Scientist: Our target is a CRM domain-containing protein from Myxococcales. Its site is a mostly helical surface, where hydrophobic side chains lie among histidines and positively charged residues.

The target sequence is: MPLTGKERRHLRALGHHLEPVVIVGSSGVTEGVIAAVEQALNDHELIKVKINEGPEGRHEGADSIAEATGSELAQLLGRTALFFKRRKQQSRFEDILKGPHEPRPAPKQDEEKKPRRR

The starting minibinder is: GFSDDEYFEIFAHGLGPLKGNMELQAYVLHFMDNNFEETRRILEESKSEEEAYRRFEELARAYGMDVRLMMAVFRDAWKEFRRLAREKAAQ

This is the structural model for those sequences.
Amino acid sequence: MPLTGKERRHLRALGHHLEPVVIVGSSGVTEGVIAAVEQALNDHELIKVKINEGPEGRHEGADSIAEATGSELAQLLGRTALFFKRRKQQSRFEDILKGPHEPRPAPKQDEEKKPRRR
Amino acid sequence: GFSDDEYFEIFAHGLGPLKGNMELQAYVLHFMDNNFEETRRILEESKSEEEAYRRFEELARAYGMDVRLMMAVFRDAWKEFRRLAREKAAQ
């Protein structure tokens, strides 16, 4: 399913402090780059890729990567592209993107012990 | 002022102390969604760091968040807000 606008905003925020894990160099989007991105998505689900191309080439490269890997392009900002692909099993993002809909007291819910809270 | 996207990016910057813990960052982000207008208002209206921190602490407590966690995020967000506001005023 495509990302909603809210989901994209959250992914951008979560990506804010990430460092690129794959760099697309002068050879462009090669089979090696695709394999590296696929592995990184499997490992982390949300990754940054640095694309050292001009503005048009960066868009084309980012779109090519998303298509080849079956991932969502959540952001292209400057030379940095943020890709997301949820794993089919053991995804960390199944709960991350949904999150709690209502506020809750910090770690007190359903506790039977008498925790000391500061 | 700043656009909604710019405010959200300011708070995204504030997530730095939570680097490496995506679940906790997501928890904070959902708080921000539910309280966006009030957090924006605190940034815009506060006349001092002390006032901003007091108001944000009250908001986090009223919303049931871990106050120590939220203050770590808010301090960095406030610093980024102040930095961007100074840049805008210099233009």

Colleague: The binder meets that surface mainly through its first two helices. All structures and binding effects here are computed, and none has been tested experimentally. Each design is compared with the template, the best design so far.

Scientist: Does L15S/Y27V cost us any binding?

Colleague: Yes, a large loss is predicted. Binder L15, in helix 1, rests against target A13, and Y27, in helix 2, against target P100 and R104. Smaller side chains may give up that packing, though the variant has no reliable modeled pose.

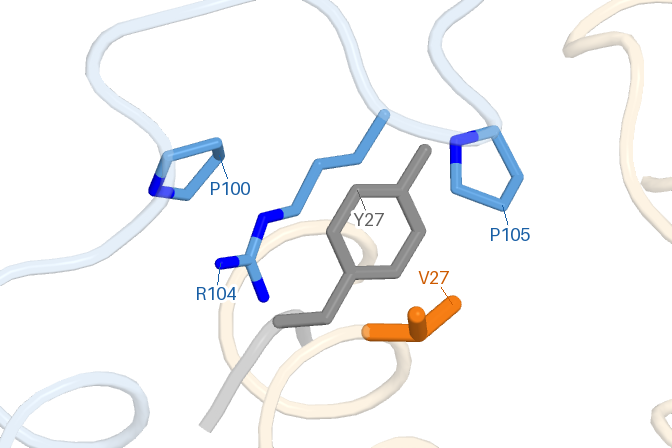
Y27V beside target P100, R104 and P105, with the old side chain gray, the new one orange and target residues blue. Each close-up shows one of several predicted models, with close polar atoms joined by dashes; the description keeps to bonds found in a majority of the models.

Scientist: Is binding preserved with A26L/N34V?

Colleague: No, predicted binding falls sharply. In helix 2, A26 sits against target I96, while N34 only grazes target P100. Leucine may crowd the snug alanine site, but no dependable complex emerges to confirm it.

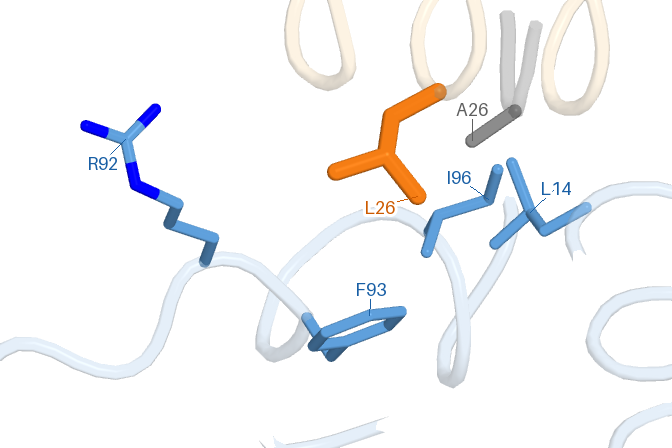
A26L among target L14, R92, F93 and I96.

Scientist: How would you describe the impact of M22Y/D33Y?

Colleague: Strongly negative, by prediction. Binder M22 touches target L18 and F93, while D33 pairs with target K6 and R9 and hydrogen-bonds to H10. The variant's placement is uncertain, and either tyrosine could be too bulky.

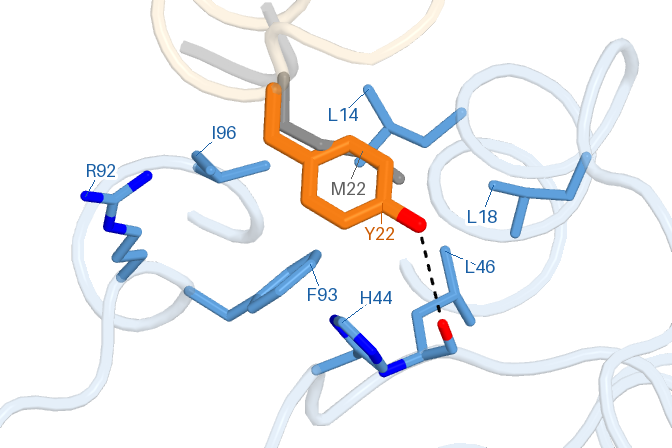
M22Y with target L14, L18, F93 and I96.

Scientist: Is K19S/E23W/Y63W a gain, a loss or neutral?

Colleague: A predicted loss. Loop residue 19 nearly lets go of target H17, and residue 63 in helix 3 leaves target P103. W23 trades a salt bridge to target R92 for packing against D95. Binder H30 also loses its hydrogen bond to the backbone of target I96.

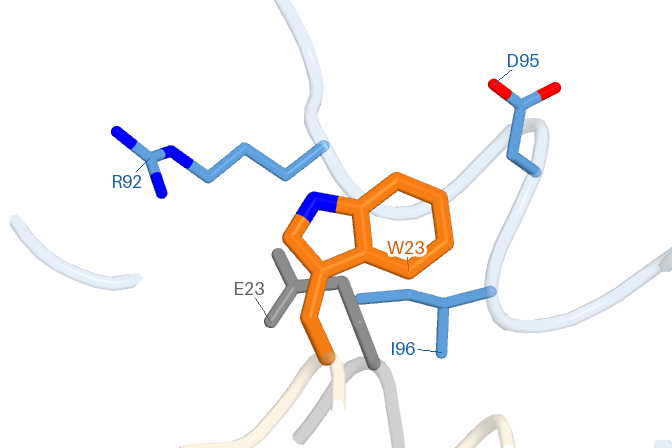
E23W near target R92, D95 and I96.

Scientist: Does D4E/F8Q cost us anything?

Colleague: No, it gains predicted binding and becomes the template. In helix 1, residue 4 has no steady target contact before or after. Q8 keeps phenylalanine's contact with target R9 but drops A13. These contacts don't explain the gain.

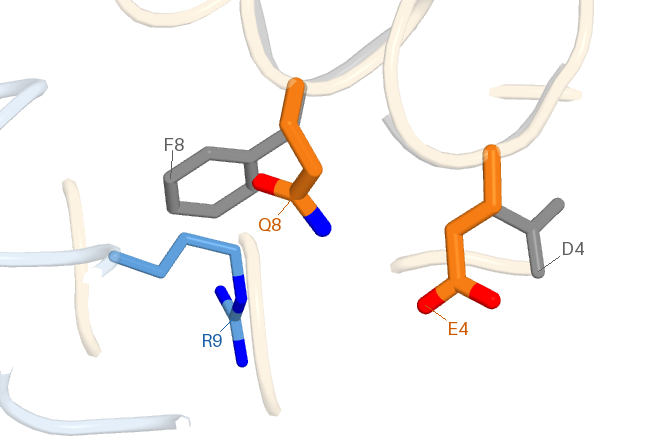
F8Q and D4E near target R9, with the old binder overlaid on the new pose.

Scientist: Does E9D/G16A preserve binding?

Colleague: No, it's predicted to be much reduced. Binder E9 only brushes target H16, whereas D9 forms a salt bridge with target R12. A16 keeps glycine's backbone hydrogen bond to target H17 and adds packing. The added contacts leave the loss unexplained.

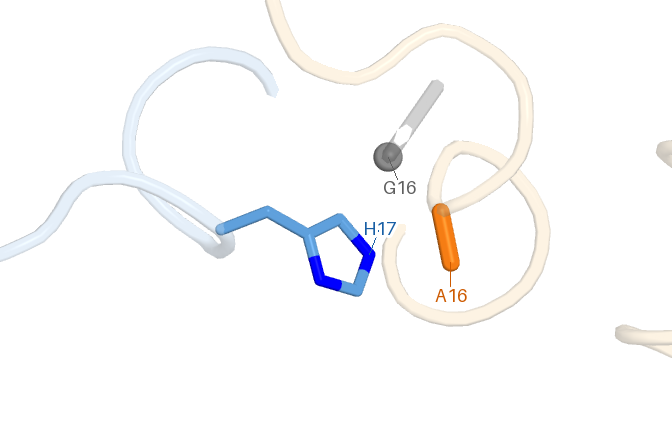
G16A beside target H17.

Scientist: What is the impact of L15Y/Q25F/L29Y?

Colleague: Very negative in the prediction, with no clear pose. Binder L29 nestles among target H10, A13 and L14, while binder L15 touches A13 and Q25 skims L14. The aromatic rings may overfill this shared patch.

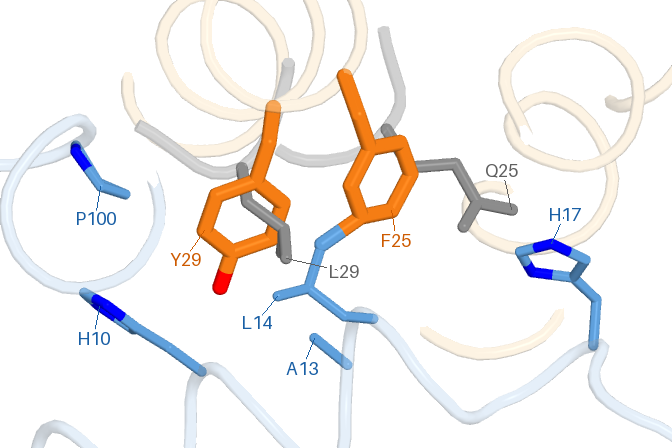
L29Y and Q25F with target H10, A13, L14 and H17.

Scientist: Label L29F/Y63F as gain, loss or neutral.

Colleague: A large predicted loss. Binder Y63 has only glancing contact with target R104 and P107, so I suspect the rigid ring replacing the well-packed L29. Without a trustworthy pose or separate mutations, that remains an inference.

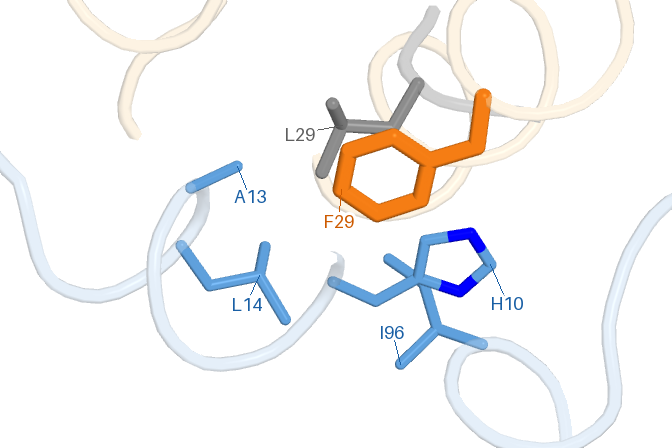
L29F near target H10, A13, L14 and I96.

Scientist: Is there a binding cost to A12S/G16N?

Colleague: Yes, a heavy one is expected. Both helix 1 residues make backbone hydrogen bonds with target H17, and A12 also touches target A13 and H16. Such a close approach may exclude larger side chains, though the new geometry is unresolved.

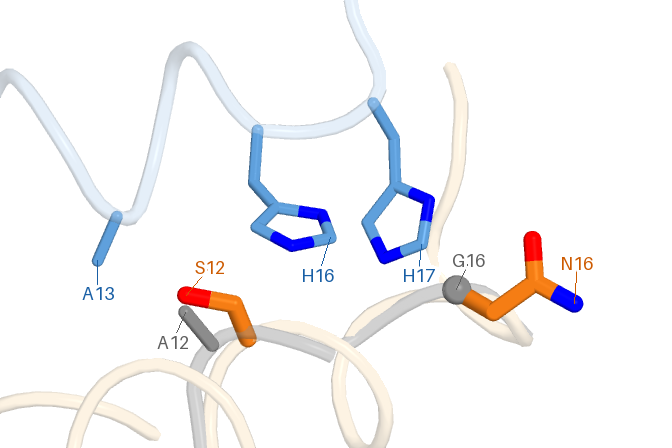
A12S and G16N overlaid on the template's pose, with target A13, H16 and H17.

Scientist: Is binding preserved in L29E/N35E/A62L?

Colleague: No, modeled binding drops steeply, and no convincing complex forms. Binder N35 and A62 have no lasting target contact. The likelier problem is placing a charge at 29, against hydrophobic target A13 and L14.

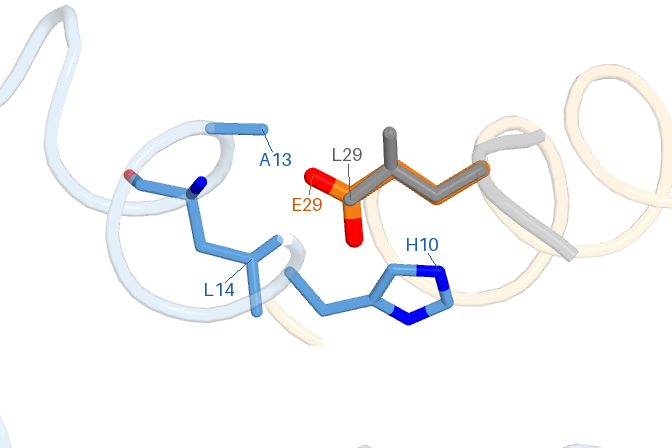
L29E overlaid on the template's pose, with target H10, A13 and L14.

Scientist: How does K19H/Y27V/D33T affect binding?

Colleague: Very unfavorably, by prediction. Binder K19 and D33 form salt bridges with target E19 and R9 respectively, while Y27 hardly reaches target P100. Losing those charge pairs could matter, but the variant's contacts are uncertain.

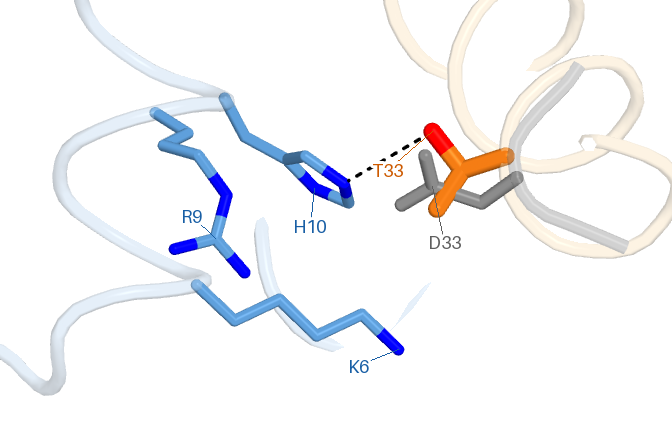
D33T beside target K6, R9 and H10.

Scientist: Gain, loss or neutral for A12L/Q25M?

Colleague: A severe predicted loss, without a settled pose. Binder Q25 only grazes target L14, but A12 lies close against target A13 and H16, where leucine probably lacks room.

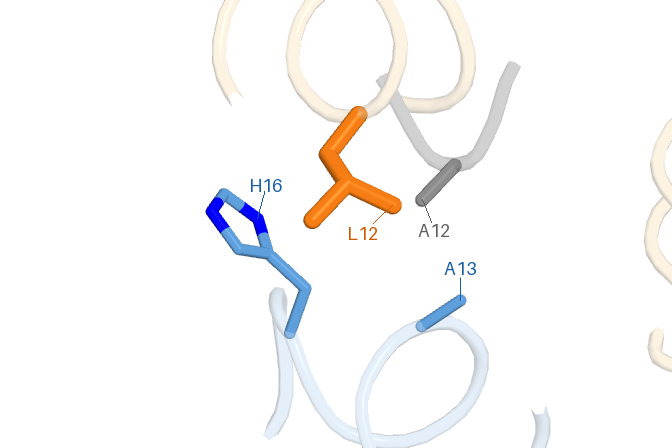
A12L next to target A13 and H16.

Scientist: Do we lose anything with E23D/R41E?

Colleague: Yes, much of the predicted binding. In helix 2, R41 has no steady target contact, while E23 pairs with target R92 and leans on I96. Aspartate keeps the charge but may be too short, though there is no reliable pose to check.

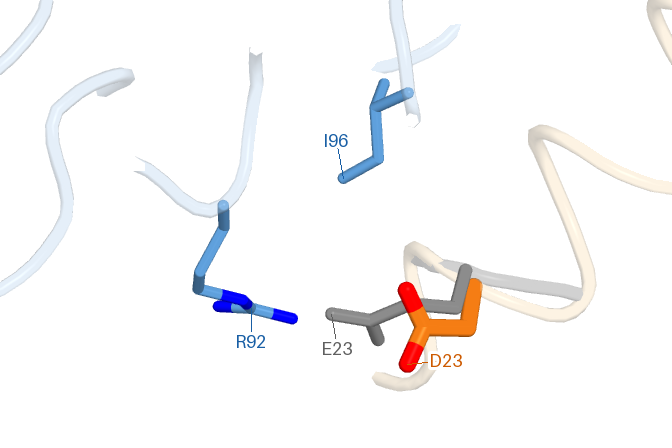
E23D overlaid on the template's pose, with target R92 and I96.

Scientist: Does binding hold with G16L/L29W?

Colleague: No, it's computed to be far weaker. L16 retains the backbone hydrogen bond to target H17 and adds packing, but W29 loses target L14 while keeping H10 and A13. Binder M22 also loses packing with target L18, and H30 with target H10, suggesting that the bulk disturbs neighboring contacts.

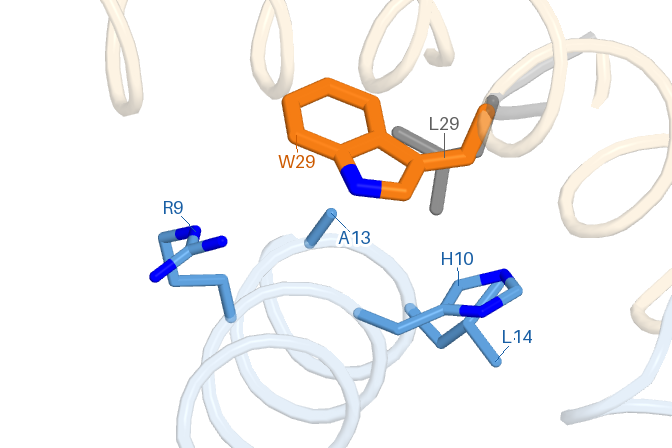
L29W among target R9, H10, A13 and L14.

Scientist: How would you describe the effect of L15K/K19R/L29R?

Colleague: Strongly negative, as modeled, with no credible placement. R19 keeps the charge that pairs with target E19. However, both leucines that contact target A13 become positive, and this already basic target helix may repel them.

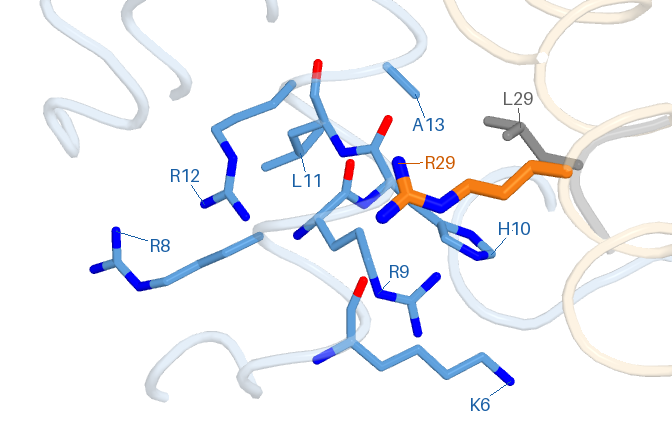
L29R overlaid on the template's pose, with target K6, R9, H10, R12 and A13.

Scientist: Which label fits M22V/Q25I?

Colleague: A large predicted loss. In this template, M22 reaches target L14, L18, L46 and F93, while Q25 skims L14. Valine has less reach, and both replacements are beta-branched, which may unsettle helix 2. Their new contacts can't be assigned.

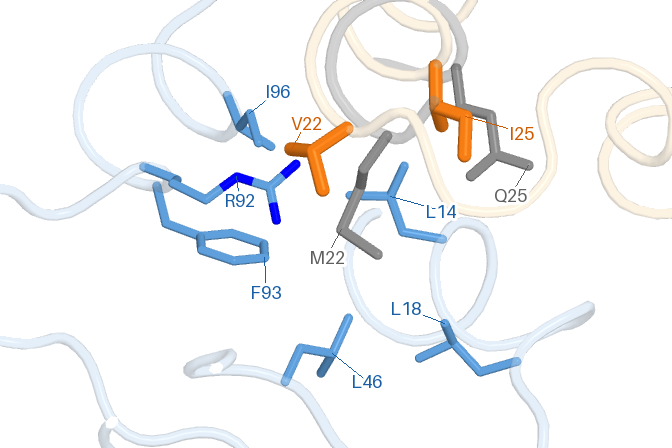
M22V and Q25I overlaid on the template's pose, with target L14, L18, L46 and F93.

Scientist: Does Q8F/A12G/E38D cost us binding?

Colleague: No, predicted binding improves, making this the template. The restored F8 still touches target R9, and residue 38 stays off the interface. G12 gives up alanine's packing but keeps the backbone hydrogen bond to target H17. The binder shifts, with E4 gaining a salt bridge to target R9 and L15 leaving target A13. Glycine may permit that shift, but its effect isn't isolated.

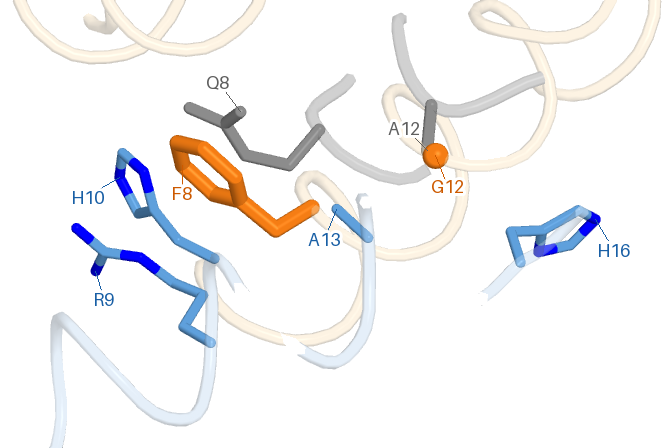
A12G and Q8F with target R9, H10, A13 and H16.

Scientist: Is binding preserved with D33S/M65E?

Colleague: Preserved and improved in the prediction, so both mutations carry forward. S33 gives up salt bridges to target K6, R9 and R118 but still hydrogen-bonds to H10. Loop residue 65, previously without a steady partner, now pairs with target R104. Binder D5 also picks up target R9, and A26 meets target L14. Together, these may outweigh the lost bridges.

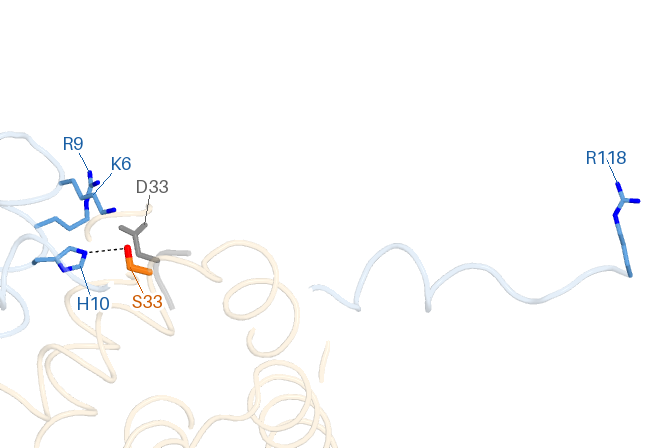
D33S with target K6, R9, H10 and R118.

Scientist: What impact does G12T/E23Y have?

Colleague: A strongly negative one is predicted, with no dependable pose. Threonine may obstruct the backbone's approach to target H17, and tyrosine cannot replace glutamate's salt bridge to target R92.

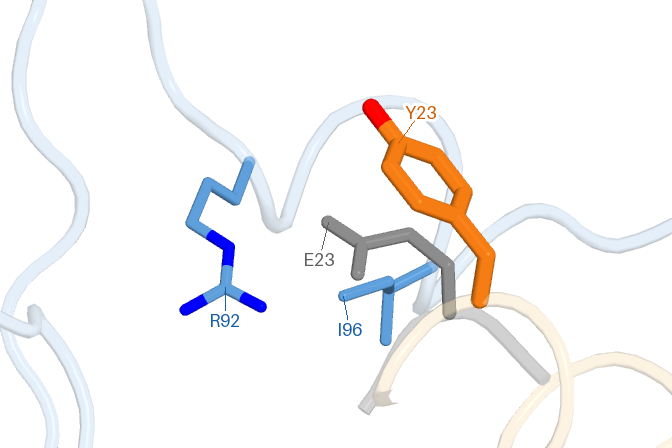
E23Y overlaid on the template's pose, with target R92 and I96.

Scientist: Which design is best overall?

Colleague: The one carrying D4E/A12G/D33S/E38D/M65E. It is predicted to bind far better than the start, with a confidently modeled interface.

Its sequence is: GFSEDEYFEIFGHGLGPLKGNMELQAYVLHFMSNNFEDTRRILEESKSEEEAYRRFEELARAYGEDVRLMMAVFRDAWKEFRRLAREKAAQ

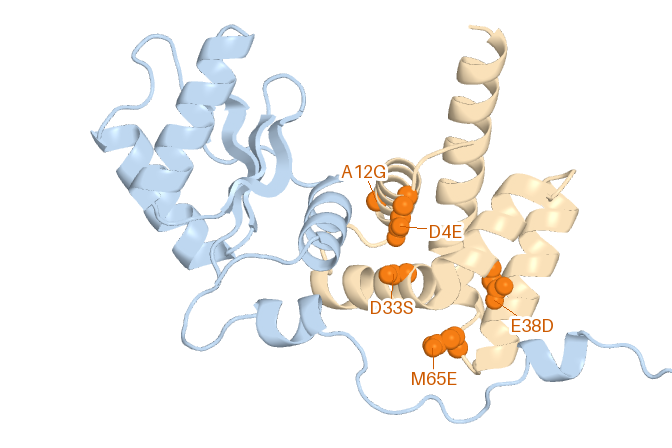
The final complex, with the target pale blue, the binder pale orange and side chains that differ from the start as orange spheres.

Scientist: So what does this target want from a binder?

Colleague: The predictions favor a closely fitted hydrophobic center with acidic edges. On helix 1, they favor glycine at 12 and 16, where the backbone meets target H17. Binder L15, M22, A26 and L29 cover the patch around target A13, L14 and I96. Binder H30 hydrogen-bonds to the backbone of target I96, and S33 to target H10. Around the edge, binder E4 and D5 pair with target R9, E23 with target R92, and E65 with target R104, while binder K19 complements target E19.

Designs fare worse in the predictions when they enlarge positions 12, 16 or 26, put a ring or charge at 15 or 29, or replace M22 or E23. Because the mutations come in groups, these individual preferences are inferences, and extra contacts alone don't ensure better predicted binding.